Researcher: The site on this DUF2794 domain-containing protein from Kiloniellaceae combines a strand edge, whose backbone needs hydrogen-bond partners, with a surface mixing greasy and charged side chains. How does a 67-residue minibinder satisfy both?

The target sequence is: MSNLIDLSKKFPETKRTFSGQSKRNPKQIFFTQEEFRKILATYSDHVAKGEWKDYAIDCNSDKACFSIFRHSYENPIFQISKRKNSKYWEYALNTQHRTIKRSRELSTILNLLKDPLKLV

The starting binder is: QRNFRLRVTFDEDGFAEVFLYLTDDSDDAKEEVLKYLEILEEVYLEMRKKFGKFRIRFSEELRELLQ

Co-folded model of the target and the binder:
């Protein structure tokens, strides 16, 4: 219990910079606050059911990725990626072996994850 | 290259442990990490009210970064 920290008290200025993610020419691609919140809400439903255990977020200049793991020692079972495609953002849902779906809307990707047994 | 990885692992008691790995310690990279940590705390606090089991811990490295 002593591990919990109130981040808003430590980093008050971050509340003022939420719009920075939409700026032109970002050096790294990342999920926006709303995108991240939606992904985590979907992920948490499956964690509560005991289906998924770990996740990781990776950001670089080419893409942002949210990787979902059944166990810490395995490859991700699913990965959500966000890339810049010419003039718009493109999201994808991947497994280890293939891309299941690409979409300009994150909601389309997240709706597929509501029933992950249909994707395997 | 400016990369970070945020890894969240759930233990057997249902606590979420958050690990941060940075390959870039610039102010820009730290600012992006702070944005993600704030969102993570907000989401987990809301879900803890709803489900009652999500709590978050920070690794030693992350706790030192936050001081």
């Amino acid at each position: 219990m002593s591990n919990l920290i109130d981040l808003s008290k430590k980093f008050p200025e971050t509340k003022r910079t939420f719009s920075g993610q939409s700026k032109r020419n970002p050096k790294q691609i990342f999920f926006t606050q709303e995108e991240f919140r939606k992904i985590l809400a979907t992920y948490s439903d499956h964690v509560a059911k005991g289906e998924w255990k770990d996740y990781a977020i990776d950001c670089n200049s080419d893409k942002a990725c949210f990787s979902i793991f059944r166990h810490s020692y395995e490859n991700p079972i699913f990965q959500i990626s966000k890339r810049k495609n010419s003039k718009y953002w493109e999201y994808a849902l991947n497994t280890q072996h293939r891309t299941i779906k690409r979409s300009r809307e994150l909601s389309t990707i997240l709706n597929l994850l509501k029933d992950p047994l249909k994707l395997v | 290259q400016r990369n970070f990885r945020l890894r969240v692992t759930f233990d057997e008691d249902g606590f979420a442990e958050v690990f941060l790995y940075l390959t870039d310690d610039s102010d820009d990279a730290k600012e992006e990490v702070l944005k993600y940590l704030e969102i993570l705390e907000e989401v987990y606090l809301e879900m803890r009210k709803k489900f009652g089991k999500f709590r978050i811990r920070f690794s030693e490295e992350l706790r030192e970064l936050l001081q």

Modeller: It begins with its first strand paired to the target's and its first helix lying alongside. All structures and binding effects here are computed, not measured. Each trial alters the parent sequence, meaning the best binder so far.

Researcher: Take Tyr21 to Leu, in the binder's second strand. The tyrosine has no steady target contact. Is predicted binding lower or higher?

Modeller: Neither; essentially the same, so Tyr21 stays. Leucine reaches target Phe11, but the binder shifts and its Leu34 loses that same ring. Gains and losses may cancel.

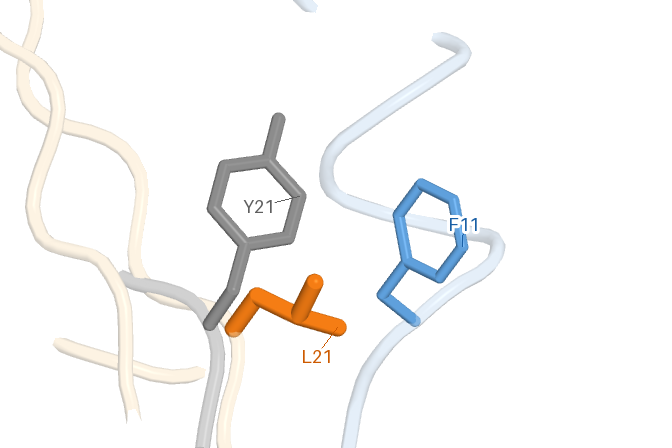
Tyr21 to Leu near target Phe11, with the old side chain gray, the new one orange and the target blue. Dashes in these pictures mark polar contacts in a single prediction; the discussion ignores those that don't recur across predictions.

Researcher: Now Val8 to Met with Thr9 to Tyr, in the first strand. Val8 pairs its backbone with target Tyr55 and packs against it; Thr9 rests on target Asp54. Is this variant predicted to bind more tightly?

Modeller: No; binding is weaker, and both are dropped. No reliable bound arrangement emerges. The larger side chains may crowd the strand pairing, but neither can be blamed alone.

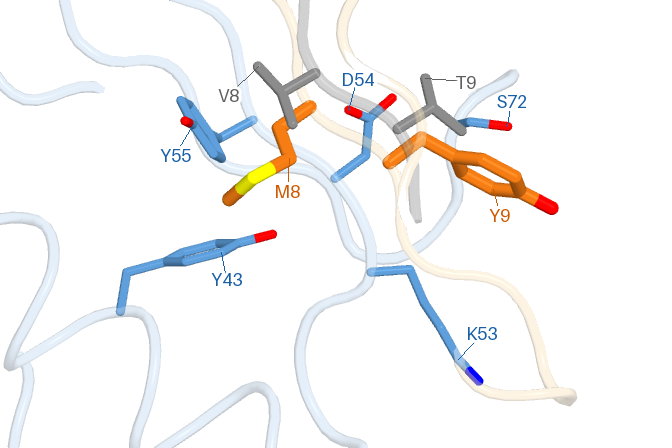
Val8 to Met and Thr9 to Tyr, with target Lys53, Asp54 and Tyr55.

Researcher: Binder Leu6 meets target Ile57 through both backbone hydrogen bonding and packing. Does Leu6 to Ala weaken or strengthen binding?

Modeller: It is predicted to weaken it, so leucine remains. The binder's placement becomes uncertain. Alanine offers the same backbone groups, which suggests the pairing also needs hydrophobic bulk.

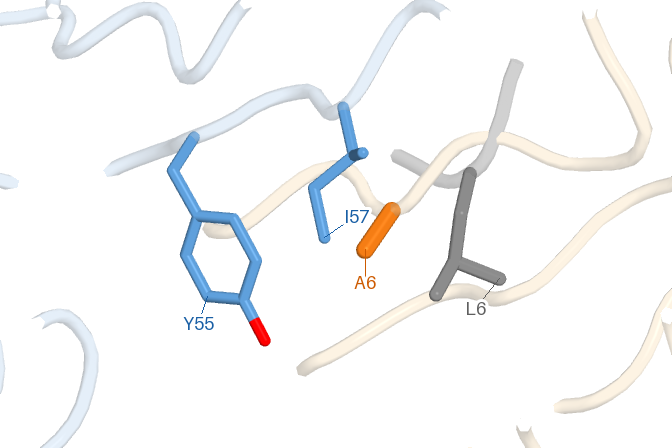
Leu6 to Ala, laid onto the earlier pose, with target Tyr55 and Ile57.

Researcher: In the binder's first helix, Tyr36 lies against target Phe30 and Phe36 and hydrogen-bonds to the Phe31 backbone. Is the Tyr36 to Arg variant worse at binding?

Modeller: Yes, it is predicted to be worse and is discarded. There is no dependable pose to inspect, but a flexible, charged chain is plausibly a poor replacement for a ring among phenylalanines.

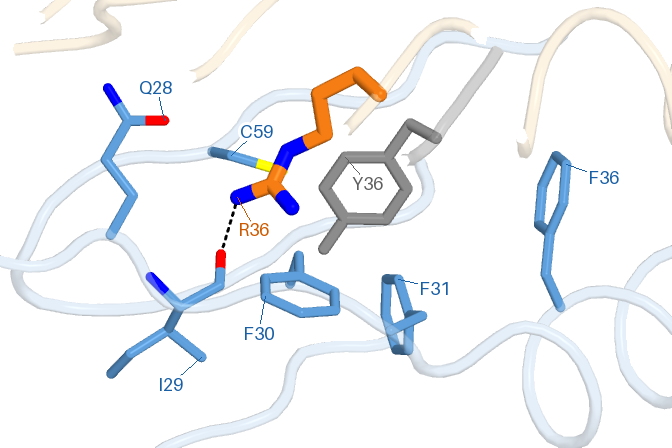
Tyr36 to Arg, with target Phe30, Phe31 and Phe36.

Researcher: True or false: Tyr36 to Ser, replacing that same ring and its hydrogen bond, makes a weaker binder.

Modeller: True, in the prediction, so tyrosine stays. Again the pose is unresolved. Serine has a hydroxyl but little reach; both results suggest the site needs tyrosine's aromatic bulk, its well-placed hydroxyl, or both.

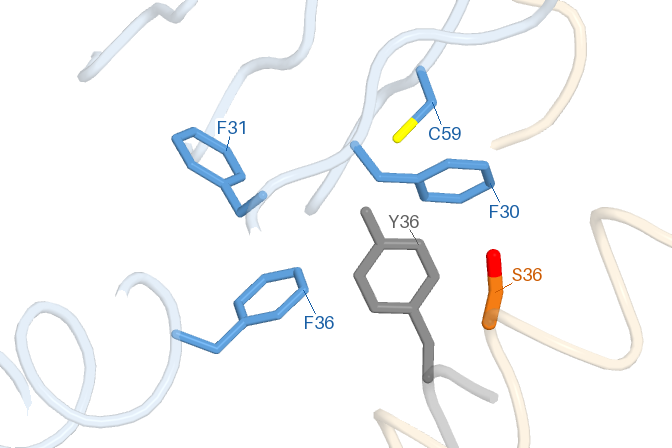
Tyr36 to Ser, with target Phe30, Phe31 and Phe36.

Researcher: Further along that helix, Val43 touches target Leu40. What's the verdict on Val43 to His?

Modeller: Favorable: stronger predicted binding, giving a new parent sequence. Histidine keeps the contact and hydrogen-bonds to target Ser44, while a shift brings binder Phe4 onto target Phe30. A ring with polar nitrogens seems to suit this border between greasy and polar surface.

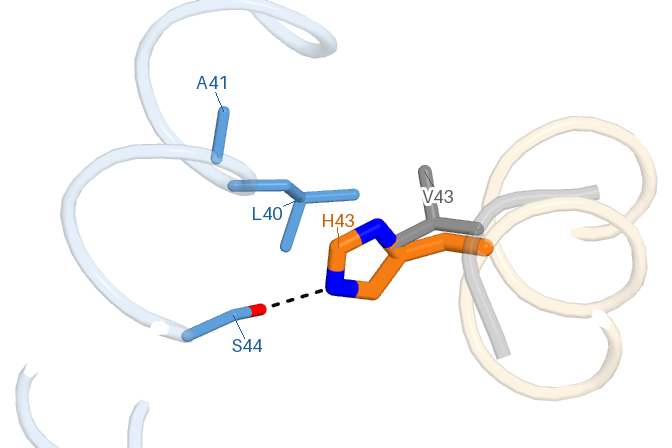
Val43 to His, with target Leu40, Ala41 and Ser44.

Researcher: Binder Glu32, in the same helix, leans on target Phe30. Is binding lower or higher after Glu32 to Thr?

Modeller: Higher, as modelled, and it is carried forward. Threonine still touches Phe30, perhaps more comfortably than a negative charge does. The pose also moves: binder Phe10 gains a backbone hydrogen bond to target Asp54 and binder Phe54 reaches target Ala48, though Tyr36 leaves target Phe30.

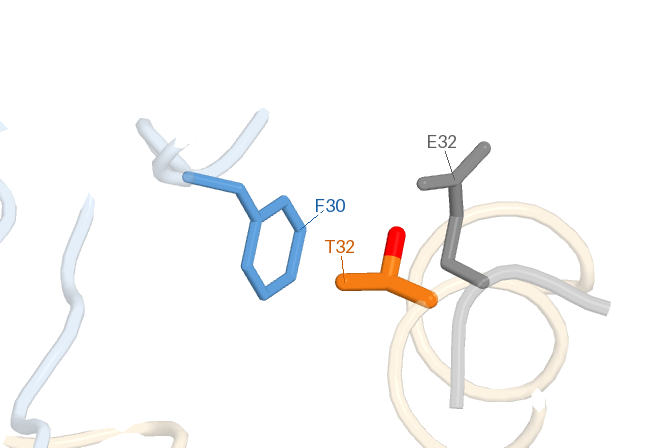
Glu32 to Thr beside target Phe30.

Researcher: Back to binder Leu6, paired with and packed against target Ile57. Does the Leu6 to Ile variant bind more tightly?

Modeller: Yes, it is expected to, and it joins the parent sequence. Both interactions persist, and the binder resettles with its Phe10 against target Tyr55. Isoleucine retains the bulk alanine lacks, and branching next to the backbone favors strands, which may explain the gain.

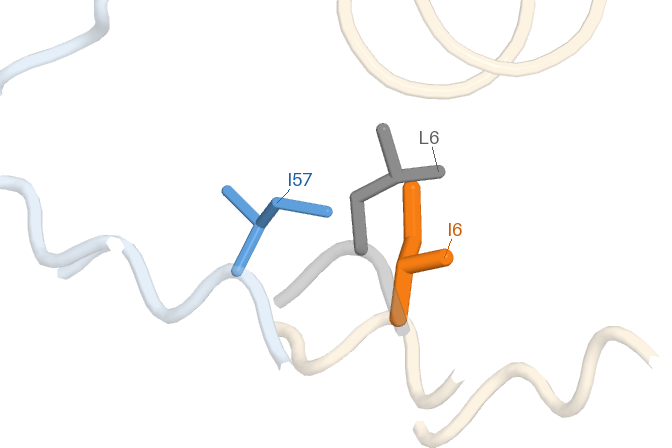
Leu6 to Ile beside target Ile57.

Researcher: The binder's helical Leu40 nestles among target Phe36, Leu40 and Tyr55. Does Leu40 to Tyr weaken or strengthen binding?

Modeller: It weakens predicted binding greatly and is rejected. Tyrosine only grazes target Tyr55, the binder shifts, and its Ile6 stops packing against target Ile57. The ring probably does not fit the space leucine fills.

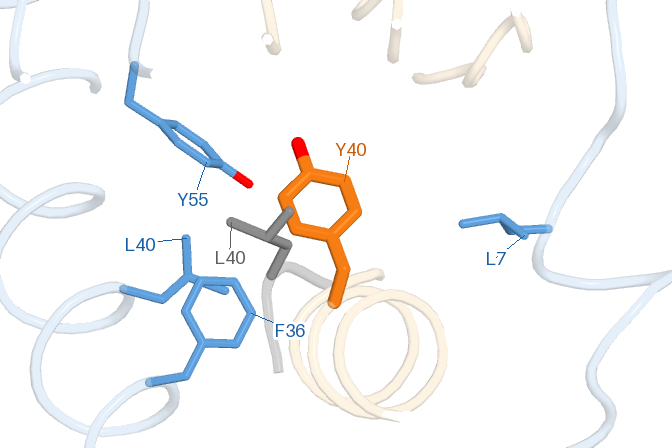
Leu40 to Tyr, with target Phe36, Leu40 and Tyr55.

Researcher: Phe54, in a binder loop, rests against target Val47. Is the Phe54 to Asp variant worse?

Modeller: Yes, the prediction is worse, so Phe54 remains. Aspartate finds no lasting partner, and binder Phe51 loses target Ala48 as the pose moves. A short, charged group is presumably unable to cover this nonpolar patch.

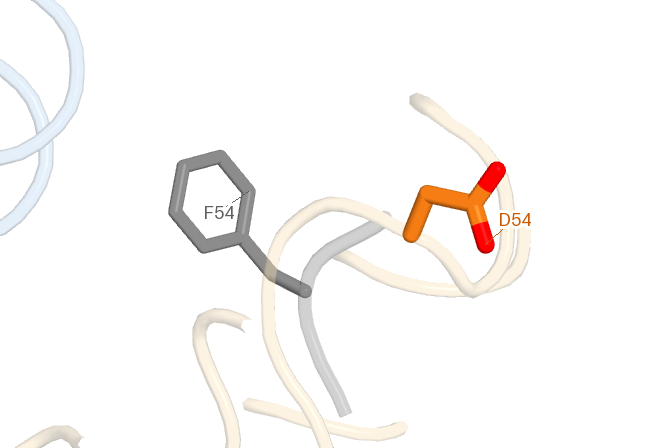
Close-up of Phe54 to Asp, with no target residue near enough to draw.

Researcher: On the binder's first strand, Arg5 packs against target Ala56 and Asp58, forming a salt bridge with the latter. True or false: Arg5 to Thr weakens binding.

Modeller: True, predicted binding falls, and arginine is kept. Threonine still touches and hydrogen-bonds to Asp58 but misses Ala56. A neutral hydroxyl apparently cannot replace arginine's charge and reach.

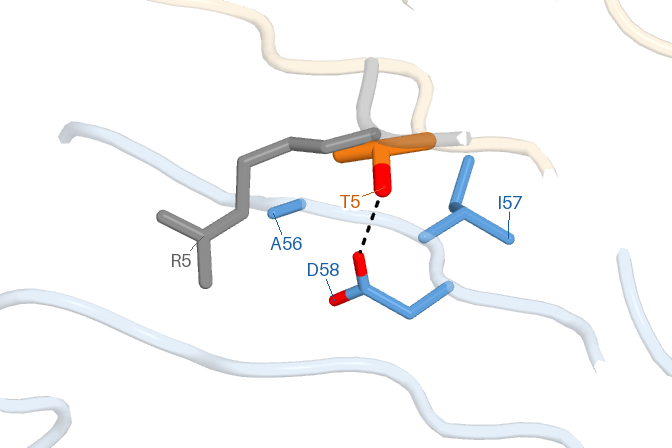
Arg5 to Thr, with target Ala56, Ile57 and Asp58.

Researcher: Consider Phe4 to Leu with Ala29 to Glu. Phe4 pairs with target Cys59 and packs against it and Phe30; helical Ala29 just brushes target Gln28 and Phe30. What's the verdict?

Modeller: Unfavorable: much weaker predicted binding, so neither is kept. Leucine retains the same partners and glutamate hydrogen-bonds to Gln28, yet binder Arg5, Ile6 and Phe10 lose contacts. The strand may be seated less well, but the cause cannot be assigned to either substitution.

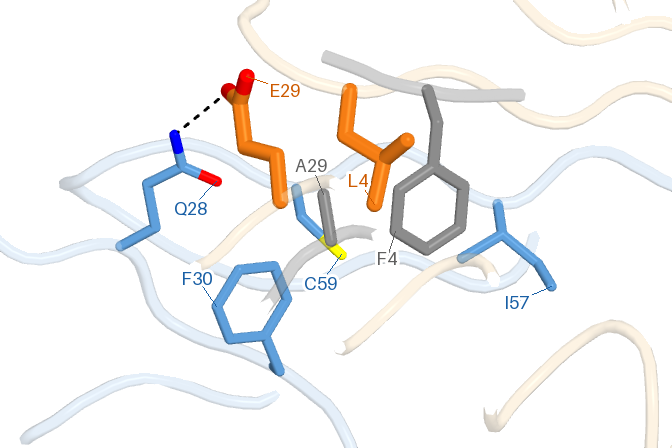
Phe4 to Leu and Ala29 to Glu, with target Gln28, Phe30 and Cys59.

Researcher: Lys30, in the binder's first helix, touches target Phe11. Is binding lower or higher after Lys30 to Leu?

Modeller: Neither; the prediction is essentially level, and lysine stays. Leucine makes no consistent target contact, suggesting that the touch on Phe11 contributes little.

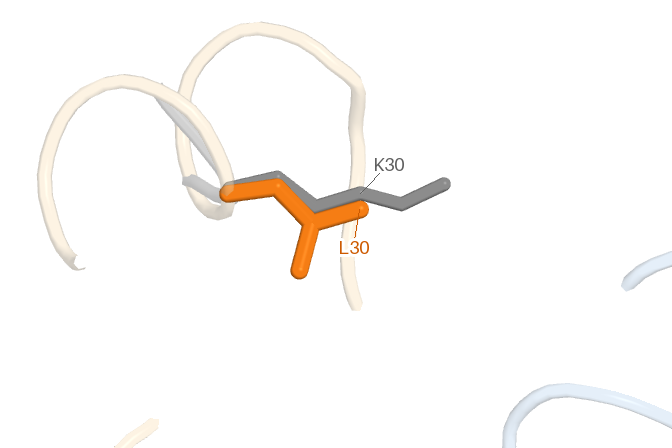
Close-up of Lys30 to Leu, with no target residue near enough to draw.

Researcher: Arg2, near the binder's amino terminus, skims target Gln28, Cys59, Asn60 and Ser61. Does the Arg2 to Asp variant bind more tightly?

Modeller: No; modelled binding is weaker, so it is set aside. Aspartate hydrogen-bonds to Asn60 but sits close to target Asp58. Repulsion between like charges probably outweighs the new bond.

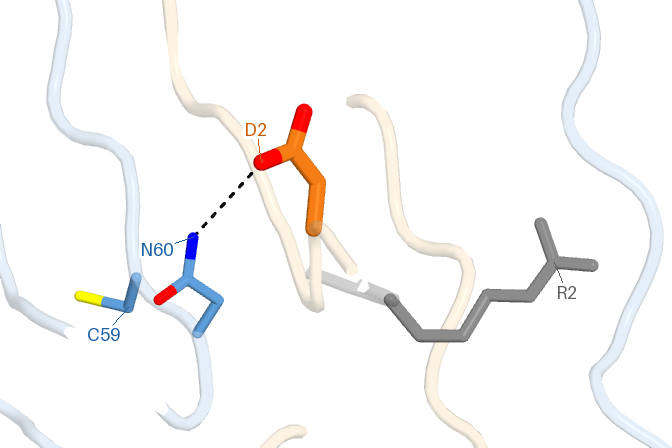
Arg2 to Asp, with target Cys59 and Asn60.

Researcher: The binder's helical Ile39 fits against target Gln33, Phe36 and Arg37. Does Ile39 to Lys weaken or strengthen binding?

Modeller: It weakens it sharply in the prediction, and isoleucine stays. Lysine holds only Phe36, the pose shifts, and binder Glu42 loses its salt bridge to target Arg37. Poorer packing and a positive charge near that arginine are likely causes.

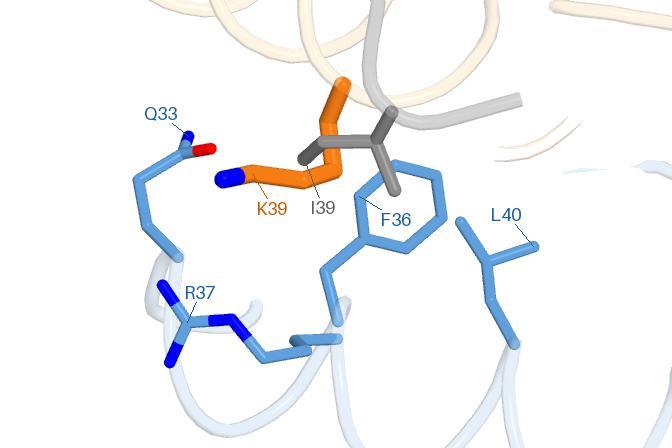
Ile39 to Lys, with target Gln33, Phe36, Arg37 and Leu40.

Researcher: Tyr44, on the same helix, hydrogen-bonds to and packs against target Tyr55. Is the Tyr44 to Leu variant worse?

Modeller: No, it is predicted to be equivalent, leaving the parent sequence unchanged. Leucine hardly reaches Tyr55, but binder Phe10 and Met47 pick up target Trp52, which may compensate.

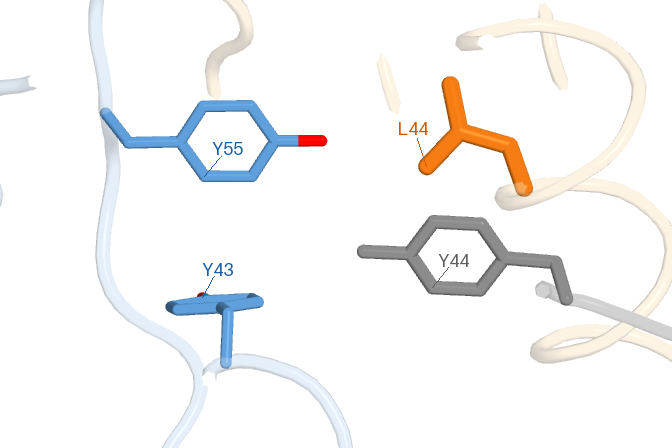
Tyr44 to Leu, with target Tyr43 and Tyr55.

Researcher: Return to binder Leu40, among target Phe36, Leu40 and Tyr55. True or false: Leu40 to Phe makes a weaker binder.

Modeller: True, far weaker as computed, so it is discarded. The ring makes only glancing contact with target Phe36 and Tyr55, and Ile6 again loses its packing on target Ile57. Since phenylalanine fares like tyrosine, ring size and shape look like the problem, more than the hydroxyl.

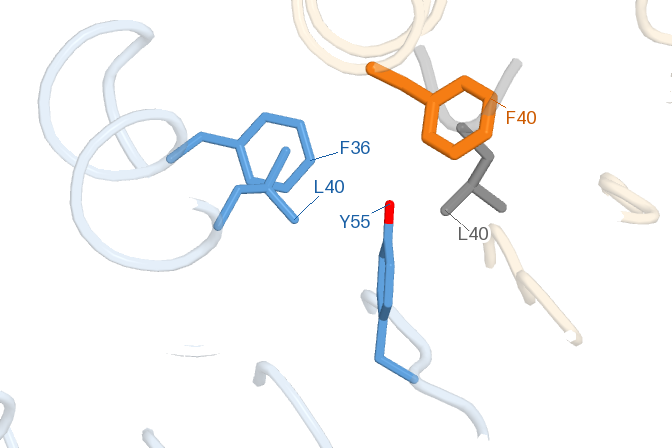
Leu40 to Phe, with target Phe36, Leu40 and Tyr55.

Researcher: Binder Val8 still pairs with and packs against target Tyr55. What's the verdict on Val8 to Phe?

Modeller: Unfavorable: much weaker predicted binding, so valine remains. Phenylalanine keeps both interactions, but the binder moves, losing hydrogen bonds from its Phe10 to target Asp54 and its Tyr44 to target Tyr55. Extra bulk seems to displace the neighbors, consistent with the earlier methionine-containing variant.

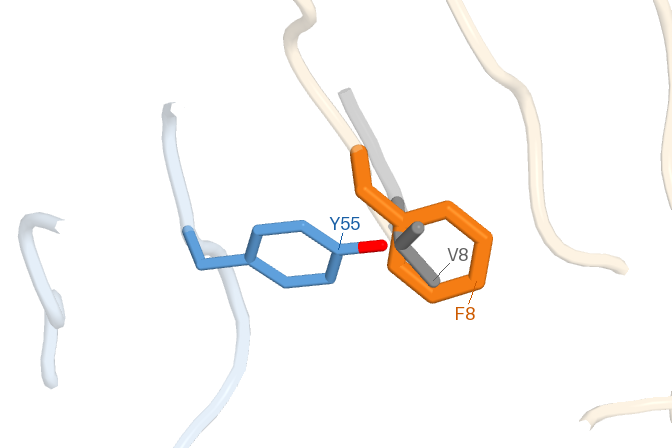
Val8 to Phe beside target Tyr55.

Researcher: Take Phe10 to Leu with Asp27 to Glu. In the binder's strand, Phe10 touches target Lys53 and Tyr55 and makes a backbone hydrogen bond to Asp54; helical Asp27 has no regular partner. Is binding lower or higher?

Modeller: Higher in the prediction, and both are kept. Leucine retains Lys53 and Asp54 but gives up Tyr55, glutamate grazes target Thr14, and binder Arg2 gains target Asn25. These contacts do not clearly explain the gain, and neither substitution can take sole credit.

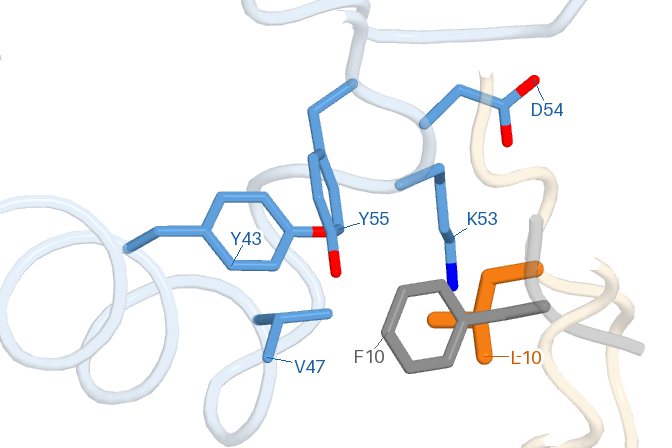
Phe10 to Leu and Asp27 to Glu, with target Lys53, Asp54 and Tyr55.

Researcher: Which design comes out best overall?

Modeller: That one, carrying Leu6 to Ile, Phe10 to Leu, Asp27 to Glu, Glu32 to Thr and Val43 to His. It is predicted to bind far better than the start, with a confidently modelled interface.

Its sequence is: QRNFRIRVTLDEDGFAEVFLYLTDDSEDAKETVLKYLEILEEHYLEMRKKFGKFRIRFSEELRELLQ

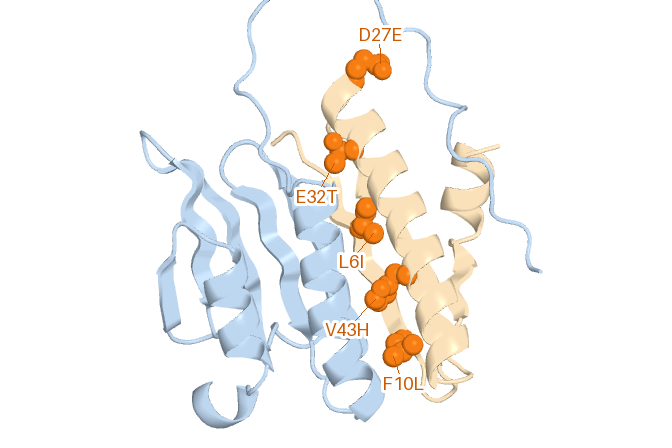
The final complex, target pale blue and binder pale orange, with side chains that differ from the start as orange spheres.

Researcher: So what does this target want from a binder?

Modeller: The predictions favor a strand in which binder positions 4, 6 and 8 pair with target Cys59, Ile57 and Tyr55. Position 6 does best with isoleucine, position 8 with compact valine, and position 5 with arginine facing target Asp58.

On the binder's helix, they favor Tyr36 among the target's phenylalanines, with aliphatic Ile39 and Leu40 against target Phe36. Neutral Thr32 suits target Phe30, and His43 suits the area around target Leu40, although its hydrogen bond to Ser44 is absent from the final model. The binder's loop needs a hydrophobic group such as Phe54 over target Val47. Binder positions 21, 30 and 44 tolerate leucine without predicted gain.

The predictions argue against rings at binder positions 8 and 40, small side chains at 6 and 36, charges like those tried at 36, 39 and 54, and an acidic residue near target Asp58.